A glutamate in a loop of the target stood out at this site: the starting nanobody surrounded it with tyrosine, histidine, asparagine and tryptophan side chains. The target was the nickel-type superoxide dismutase maturation protease from Actinomycetes, possibly a single domain of it. All structures and effects on binding here were a prediction model's estimates, presumably reasonable but never measured.

Target sequence: MKLRTSGFSRAKVEGLSMIPTLAPDETVLIRWGSQVCIGQVVVALRPDRPESLIVKRLIRGTDQGWWLEGDNPGASDDSRTFGPVPSQCIVGRVVLRLSRKGIHRIA

Starting nanobody: QVQLVESGGGLVQPGGSLRLSCAASGSIDDVIVYGWYRQAPGEQRESVASMPQGGSPLYADSVKGRFTISRDNAKNTVALQMNSLKPEDTAVYYCHALFLGFFGFANYWGQGTQVTVSS

Here is the predicted structure of the unmutated complex.
Amino acid sequence: MKLRTSGFSRAKVEGLSMIPTLAPDETVLIRWGSQVCIGQVVVALRPDRPESLIVKRLIRGTDQGWWLEGDNPGASDDSRTFGPVPSQCIVGRVVLRLSRKGIHRIA
Amino acid sequence: QVQLVESGGGLVQPGGSLRLSCAASGSIDDVIVYGWYRQAPGEQRESVASMPQGGSPLYADSVKGRFTISRDNAKNTVALQMNSLKPEDTAVYYCHALFLGFFGFANYWGQGTQVTVSS
């Protein structure tokens, strides 16, 4: 089994935690890799349930990893619930979104 | 289509060791994470050990220092070395992979292998 560490993939947005930044009917372009910066929308493994990918905004660093939050706090289960996300759980970042209106940057 | 097949389960005394192996029945590229889960009767399935890309393994607190996840490059398999086994480790152990398939992201699970630690 070979780990995915680079390249690009398309993925469909599921859930409401990133509204208005990402909507459920949109497709995103993911750049795989652990090189991420504060303010970016990242793709991570949920550390307590690593079968689940989450898409959240990287808010800040902590001693124990990255603090991640959804842009829609009323619909987001994120670091406010399960705490910081260890750096090895970061698997990529969202670089573009594709909607019915075209290709858009991530705010 | 990918199938995961576990082996190496069995009955062992407390303090003993077992090594679980997981083989894939197809070509698996683009794995996001692989690992091991377990489920005791009446309990939720729980993560035991996970190998994410580019980083150190993640372990459940209850197994840290006793269990080691590894990849066997010669056999192209994922393994779980379980040392200092306790009765509380009794469960069905499942191999897991999350990867990019033809139709998007997919979680694949093995059929499970029973580990029984009898006091």

Numbering runs sequentially along each chain, not by an antibody scheme. That glutamate was target Glu51. Nearby, the nanobody's binding loops (CDR1, CDR2 and CDR3) met target Leu45, Leu53 and Val91, with CDR1 also lying along the target's N-terminus. Each candidate added a mutation to the reference, meaning the best design so far, and was compared with it.

The first candidate, L98H, replaced a CDR3 leucine that rested against target Leu53. It was predicted to be severely damaging, and the complex could no longer be modelled with confidence. Two leucines make a good hydrophobic match, and the polar ring of histidine probably could not substitute.

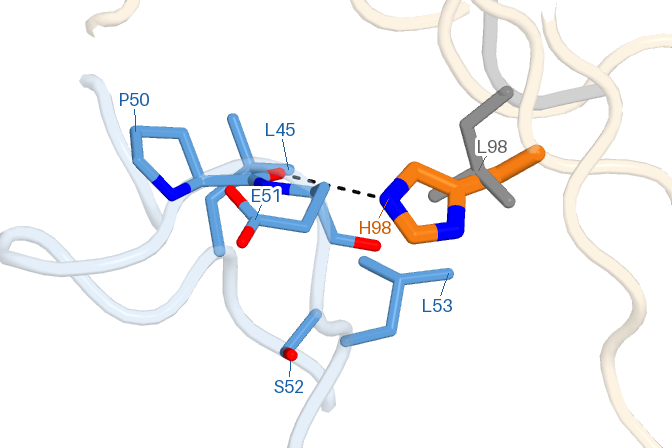
L98H beside target Leu45, Glu51 and Leu53, with the old side chain gray, the new one orange and target residues blue. Throughout, dashed lines are the polar contacts of just the one model drawn; some don't hold up in repeat predictions, and the text doesn't count them.

Next door, A97P changed an alanine that only grazed target Met1. Computed binding fell steeply, leaving no reliable docking arrangement. So small a contact hardly explained this. More likely, proline, which lacks a backbone NH, disturbed the strand leading into CDR3.

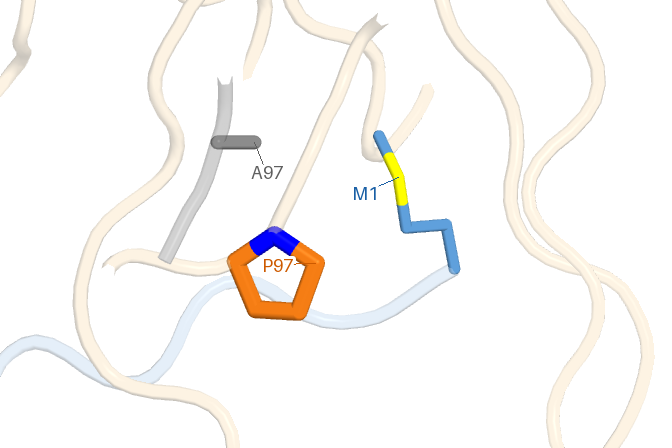
A97P near target Met1.

V33P altered a CDR1 valine lying against target Leu45. The modelled interface deteriorated. Pro33 kept no consistent contact, and the nanobody shifted: its Asp30 lost a salt bridge to target Arg4, while its Gly101 and Phe102 gained backbone hydrogen bonds to target Ser9 and Arg10. Losing the hydrophobic contact and constraining the backbone may both have mattered.

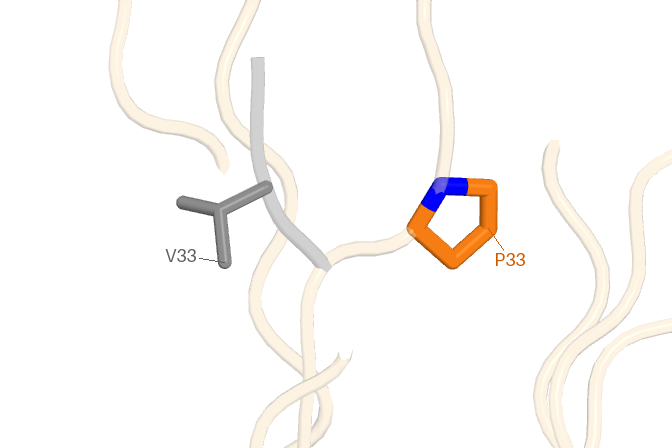
V33P, with the old binder laid onto the new pose and no target residue close enough to draw.

G54F put an aromatic ring in CDR2, where glycine had made no lasting contact. This was predicted to boost binding, and the candidate became the reference. Phe54 settled against target Arg4, Gly7 and Trp32, plausibly covering surface that glycine could not reach. CDR1 also rearranged, loosening its hold on target Met1 while binder Asp29 formed a salt bridge with target Lys2.

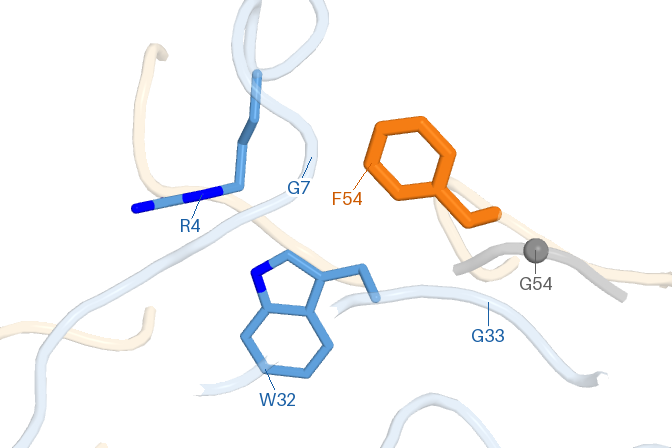
G54F near target Arg4, Gly7 and Trp32, with the old binder laid onto the new pose.

P52G removed a CDR2 proline that now leaned on target Val91. The candidate was far inferior by the score and gave no trustworthy model of the complex. Proline offers both a nonpolar ring and a stiff backbone, and glycine probably cost the loop both.

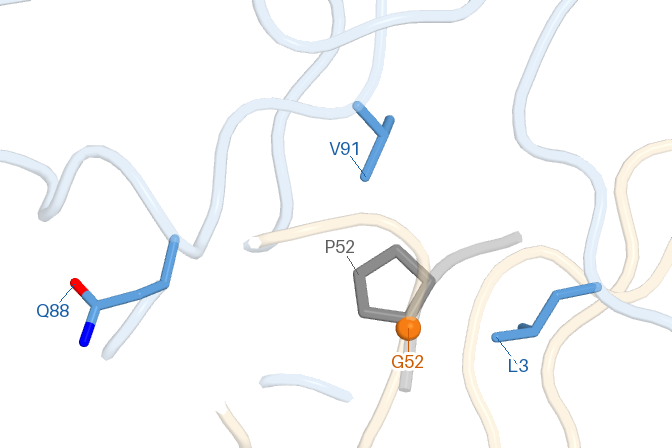
P52G near target Leu3, Gln88 and Val91.

Y34F took the hydroxyl off binder Tyr34, which had no persistent target contact in this reference. The mutation was predicted to be tolerated. Phe34 also stayed clear of the target, suggesting that the hydroxyl contributed little. The salt bridge from binder Asp29 to target Lys2 disappeared at no evident cost.

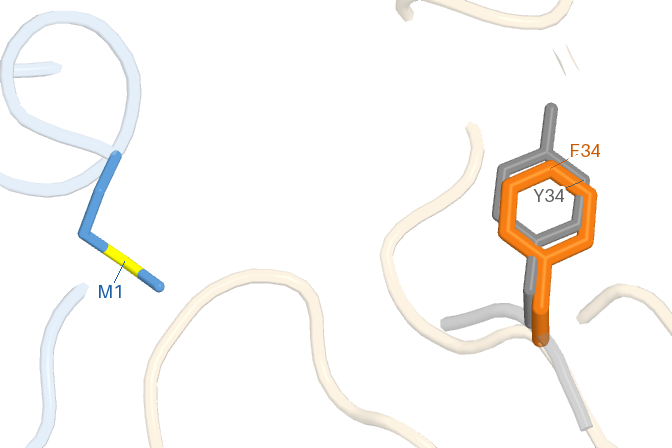
Y34F near target Met1.

In CDR1, V31T swapped a valine that brushed target Arg4 for a polar residue of similar shape. Computed binding stayed about level. Thr31 made a backbone hydrogen bond with that arginine, and the nanobody shifted, bringing its Ile32 onto target Val91 but off target Leu53. Gains and losses may have cancelled.

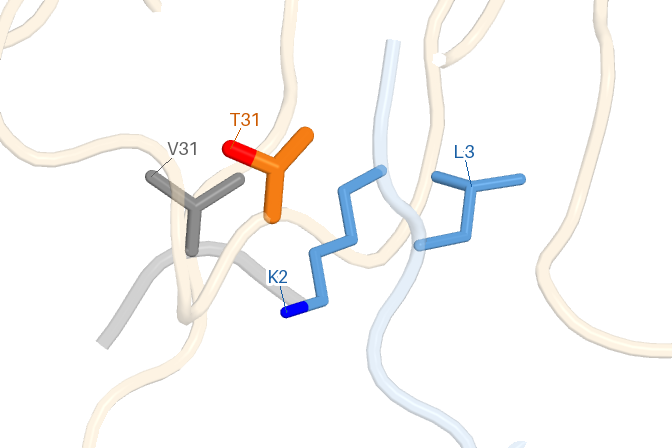
V31T near target Lys2 and Leu3.

Y34W enlarged the tyrosine at position 34, still without a regular partner on the target. The modelled interface was neither better nor worse. Trp34 found no partner either, so its extra bulk apparently went unused, although binder Tyr37 gained contact with target Glu51.

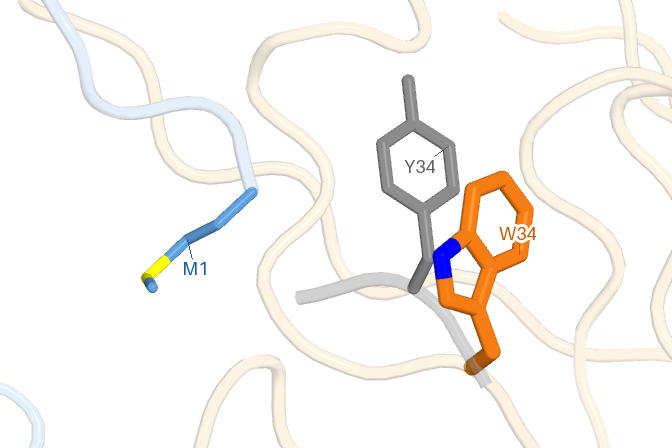
Y34W near target Met1.

D29E lengthened the CDR1 aspartate that formed a salt bridge with target Lys2 and a backbone hydrogen bond with target Arg4. Predicted binding scarcely moved. Glu29 kept the charge but only skimmed those residues. Exposed salt bridges often add little, because water competes for both partners, and that may have applied here.

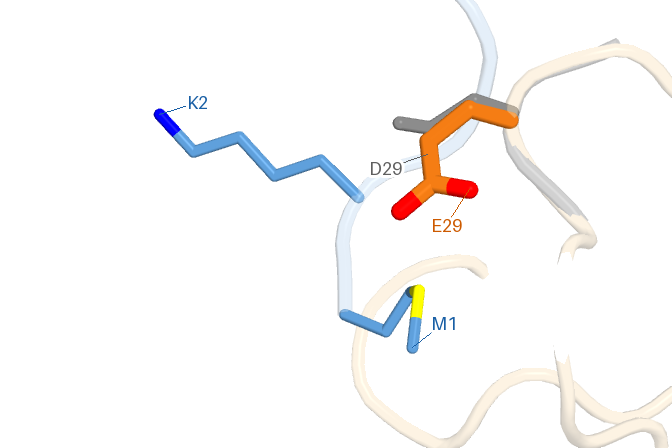
D29E near target Met1 and Lys2.

F102S shrank a CDR3 phenylalanine that lay across target Arg10, Ala11, Lys12 and Thr27, with a backbone hydrogen bond to that lysine. It was predicted to diminish binding greatly. Ser102 held no stable contact, and binder Phe103, Phe105 and Asn107 lost contacts too. The ring had probably anchored the loop, partly by covering the nonpolar stems of arginine and lysine.

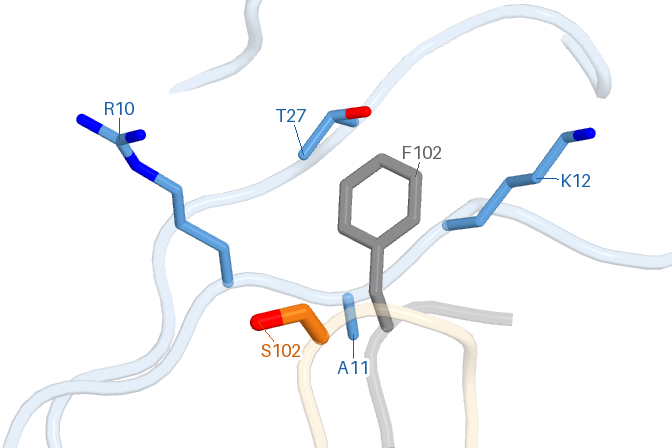
F102S near target Arg10, Ala11, Lys12 and Thr27.

Y34V exchanged the non-contacting tyrosine for a small branched residue. This candidate was on a par with the reference by the score. Val34 touched target Met1, as did binder Leu4 and Ala24, but binder Asp29 let go of target Lys2. With phenylalanine, tryptophan and valine all predicted to be tolerated, this position seemed undemanding about size.

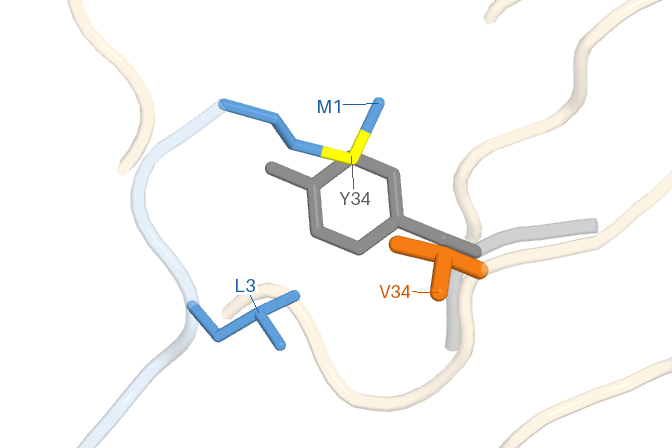
Y34V near target Met1 and Leu3.

F54L replaced the ring that rested on target Arg4, Gly7 and Trp32 with an aliphatic side chain. Computed binding went up, and this became the new reference. Leu54 met target Leu3 instead, and the nanobody repositioned. Its Ser50 reached target Pro50 and its Pro52 moved from target Val91 to Gln88, while its Ile32 left target Trp32 and Leu53. Both hydrophobic residues had outdone glycine, and leucine perhaps allowed a better overall seating.

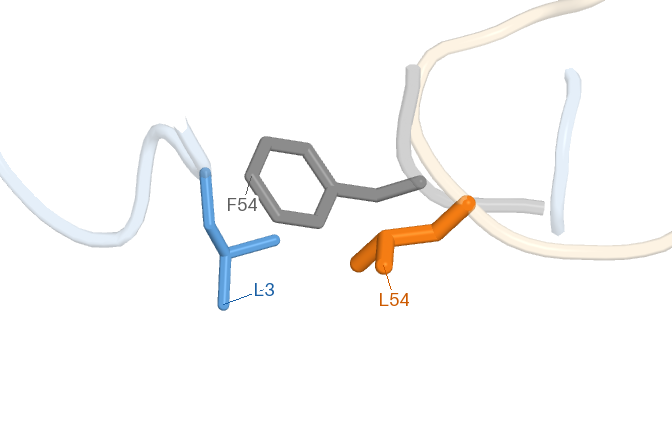
F54L near target Leu3, with the old binder laid onto the new pose.

I32V trimmed a carbon from the CDR1 isoleucine that now sat on target Val91. The mutation was predicted to be damaging. Val32 touched target Trp32 instead, binder Leu100 lost its backbone hydrogen bond to target Arg4, and binder Leu58 left target Pro50. The longer side chain may have been needed to fill the space beside target Val91.

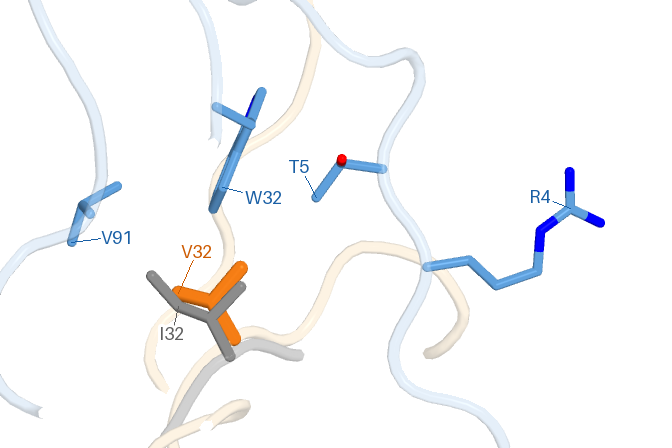
I32V near target Arg4, Trp32 and Val91.

G101Y added a large ring to a CDR3 glycine whose backbone hydrogen-bonded to target Ser9. Computed binding went down. Tyr101 made only glancing contact with that serine, and binder Leu100 and Leu58 lost the same contacts as with I32V. Glycine permits backbone angles that other residues resist, which this loop may have required.

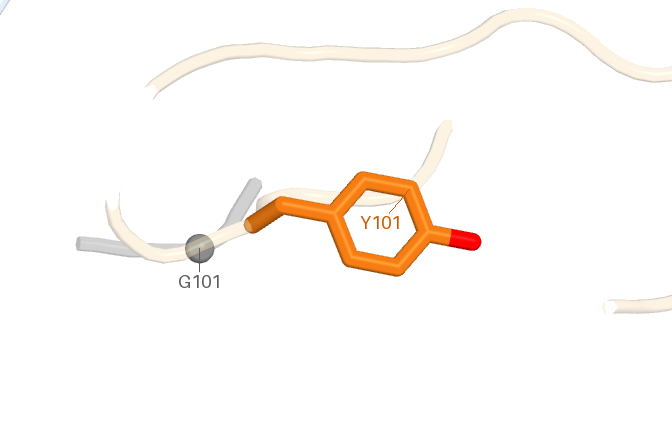
G101Y, with no target residue close enough to draw.

L100F enlarged the neighbouring leucine, which touched target Ser9 and made the backbone hydrogen bond to target Arg4. It was predicted to be tolerated, with no clear gain. Phe100 preserved both interactions and also reached target Leu53 and Val91. There seemed to be room for a larger hydrophobic group, though the added contacts did not displace the reference.

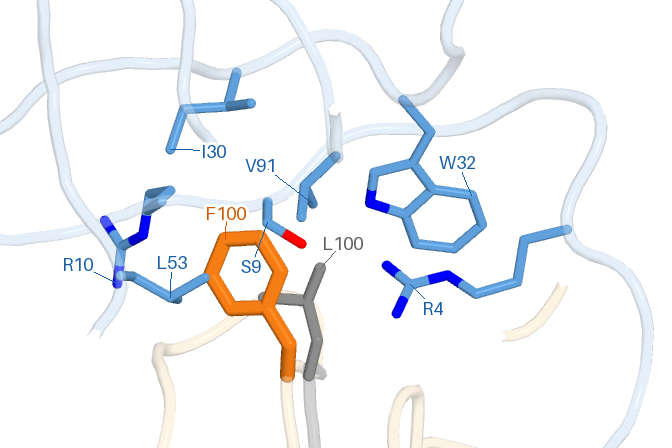
L100F near target Arg4, Ser9, Leu53 and Val91.

L100Q gave that same leucine, with its links to target Ser9 and Arg4, a polar replacement. The candidate was inferior by the score. Gln100 lost both links and lay against target Trp32, while binder Leu58 slipped off target Pro50. Taken with the phenylalanine result, this suggested that nonpolar character mattered more here than exact size.

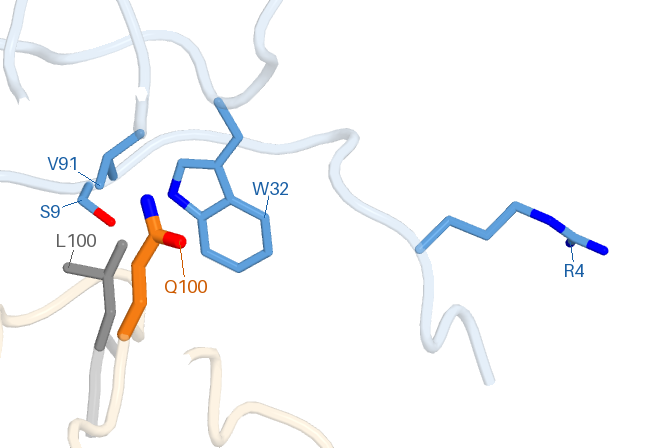
L100Q near target Arg4, Ser9, Trp32 and Val91.

P52N substituted the CDR2 proline, by now nestled against target Leu45 and Gln88. The modelled interface deteriorated sharply. Asn52 hydrogen-bonded to the backbone of that glutamine, but the nanobody moved, and its Ser50, Leu54 and Ser56 lost their contacts with target Pro50, Leu3 and Gln88, respectively. As with glycine, the likely cause was the loss of a rigid, nonpolar ring, which the new hydrogen bond did not offset.

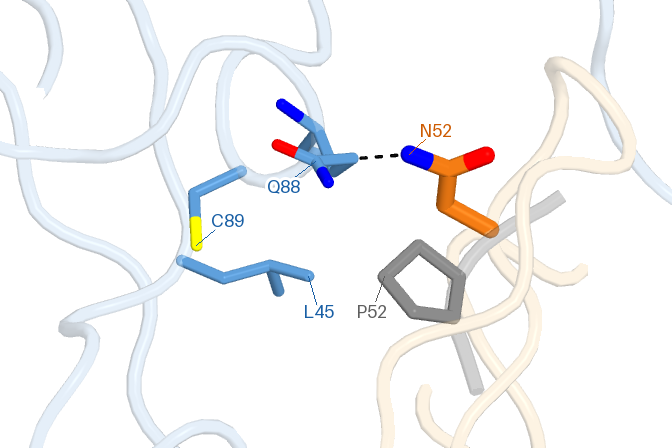
P52N near target Leu45, Gln88 and Cys89.

V33I added a carbon to the valine resting on target Leu45. Computed binding was essentially unchanged, so the reference stood. Ile33 kept the contact that proline had lost, suggesting that either branched hydrophobic residue could serve.

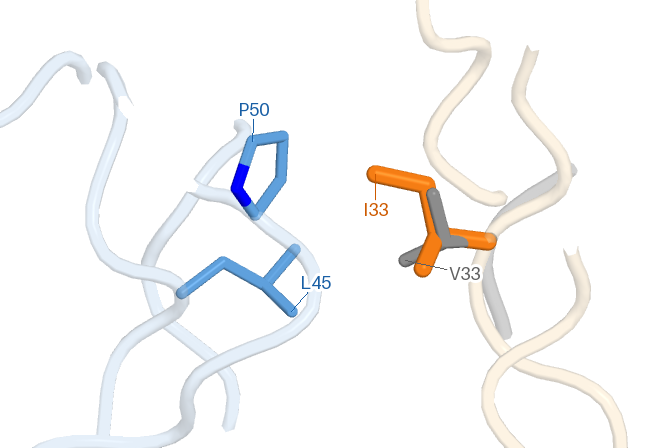
V33I near target Leu45 and Pro50.

The best design overall came from G54F followed by F54L, and so differed from the start only by G54L. It was far superior to the starting nanobody by the score, with a confidently predicted interface.

Final nanobody: QVQLVESGGGLVQPGGSLRLSCAASGSIDDVIVYGWYRQAPGEQRESVASMPQLGSPLYADSVKGRFTISRDNAKNTVALQMNSLKPEDTAVYYCHALFLGFFGFANYWGQGTQVTVSS

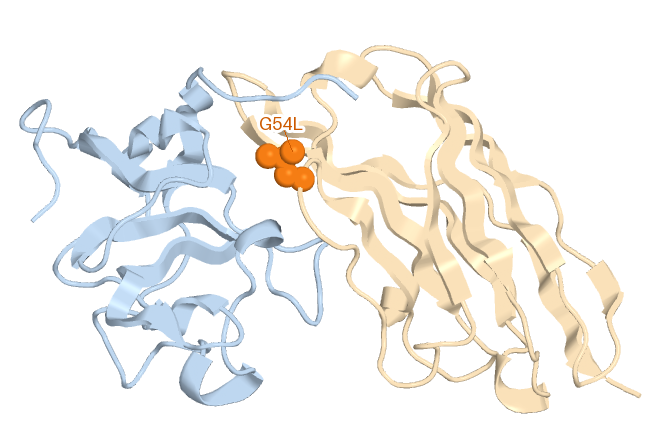
The final complex, with the target pale blue, the binder pale orange and the side chain that differs from the start as orange spheres.

The predictions favored a binder that covered the target's hydrophobic patches with nonpolar side chains: Leu98 on target Leu53, valine or isoleucine at 33 on target Leu45, Ile32 on target Val91, and Leu54 on target Leu3. In CDR2 they also favored the rigid Pro52 against target Leu45 and Gln88. Along the target stretch from Arg4 to Arg10, they favored backbone hydrogen bonds from CDR3, with leucine or phenylalanine at 100, glycine at 101 and the ring of Phe102, which ended up on target Phe8 and Arg10. Binder Tyr37, His96, Asn107 and Trp109 surrounded target Glu51 in both the starting and final models, but were never mutated, so their importance remained untested.

Binder positions 29, 31 and 34 accepted the substitutions tried without predicted benefit. The predictions argued against polar residues at binder positions 52, 98, 100 and 102, proline at 33 or 97, glycine at 52, a shorter side chain at 32 and a bulky one at 101.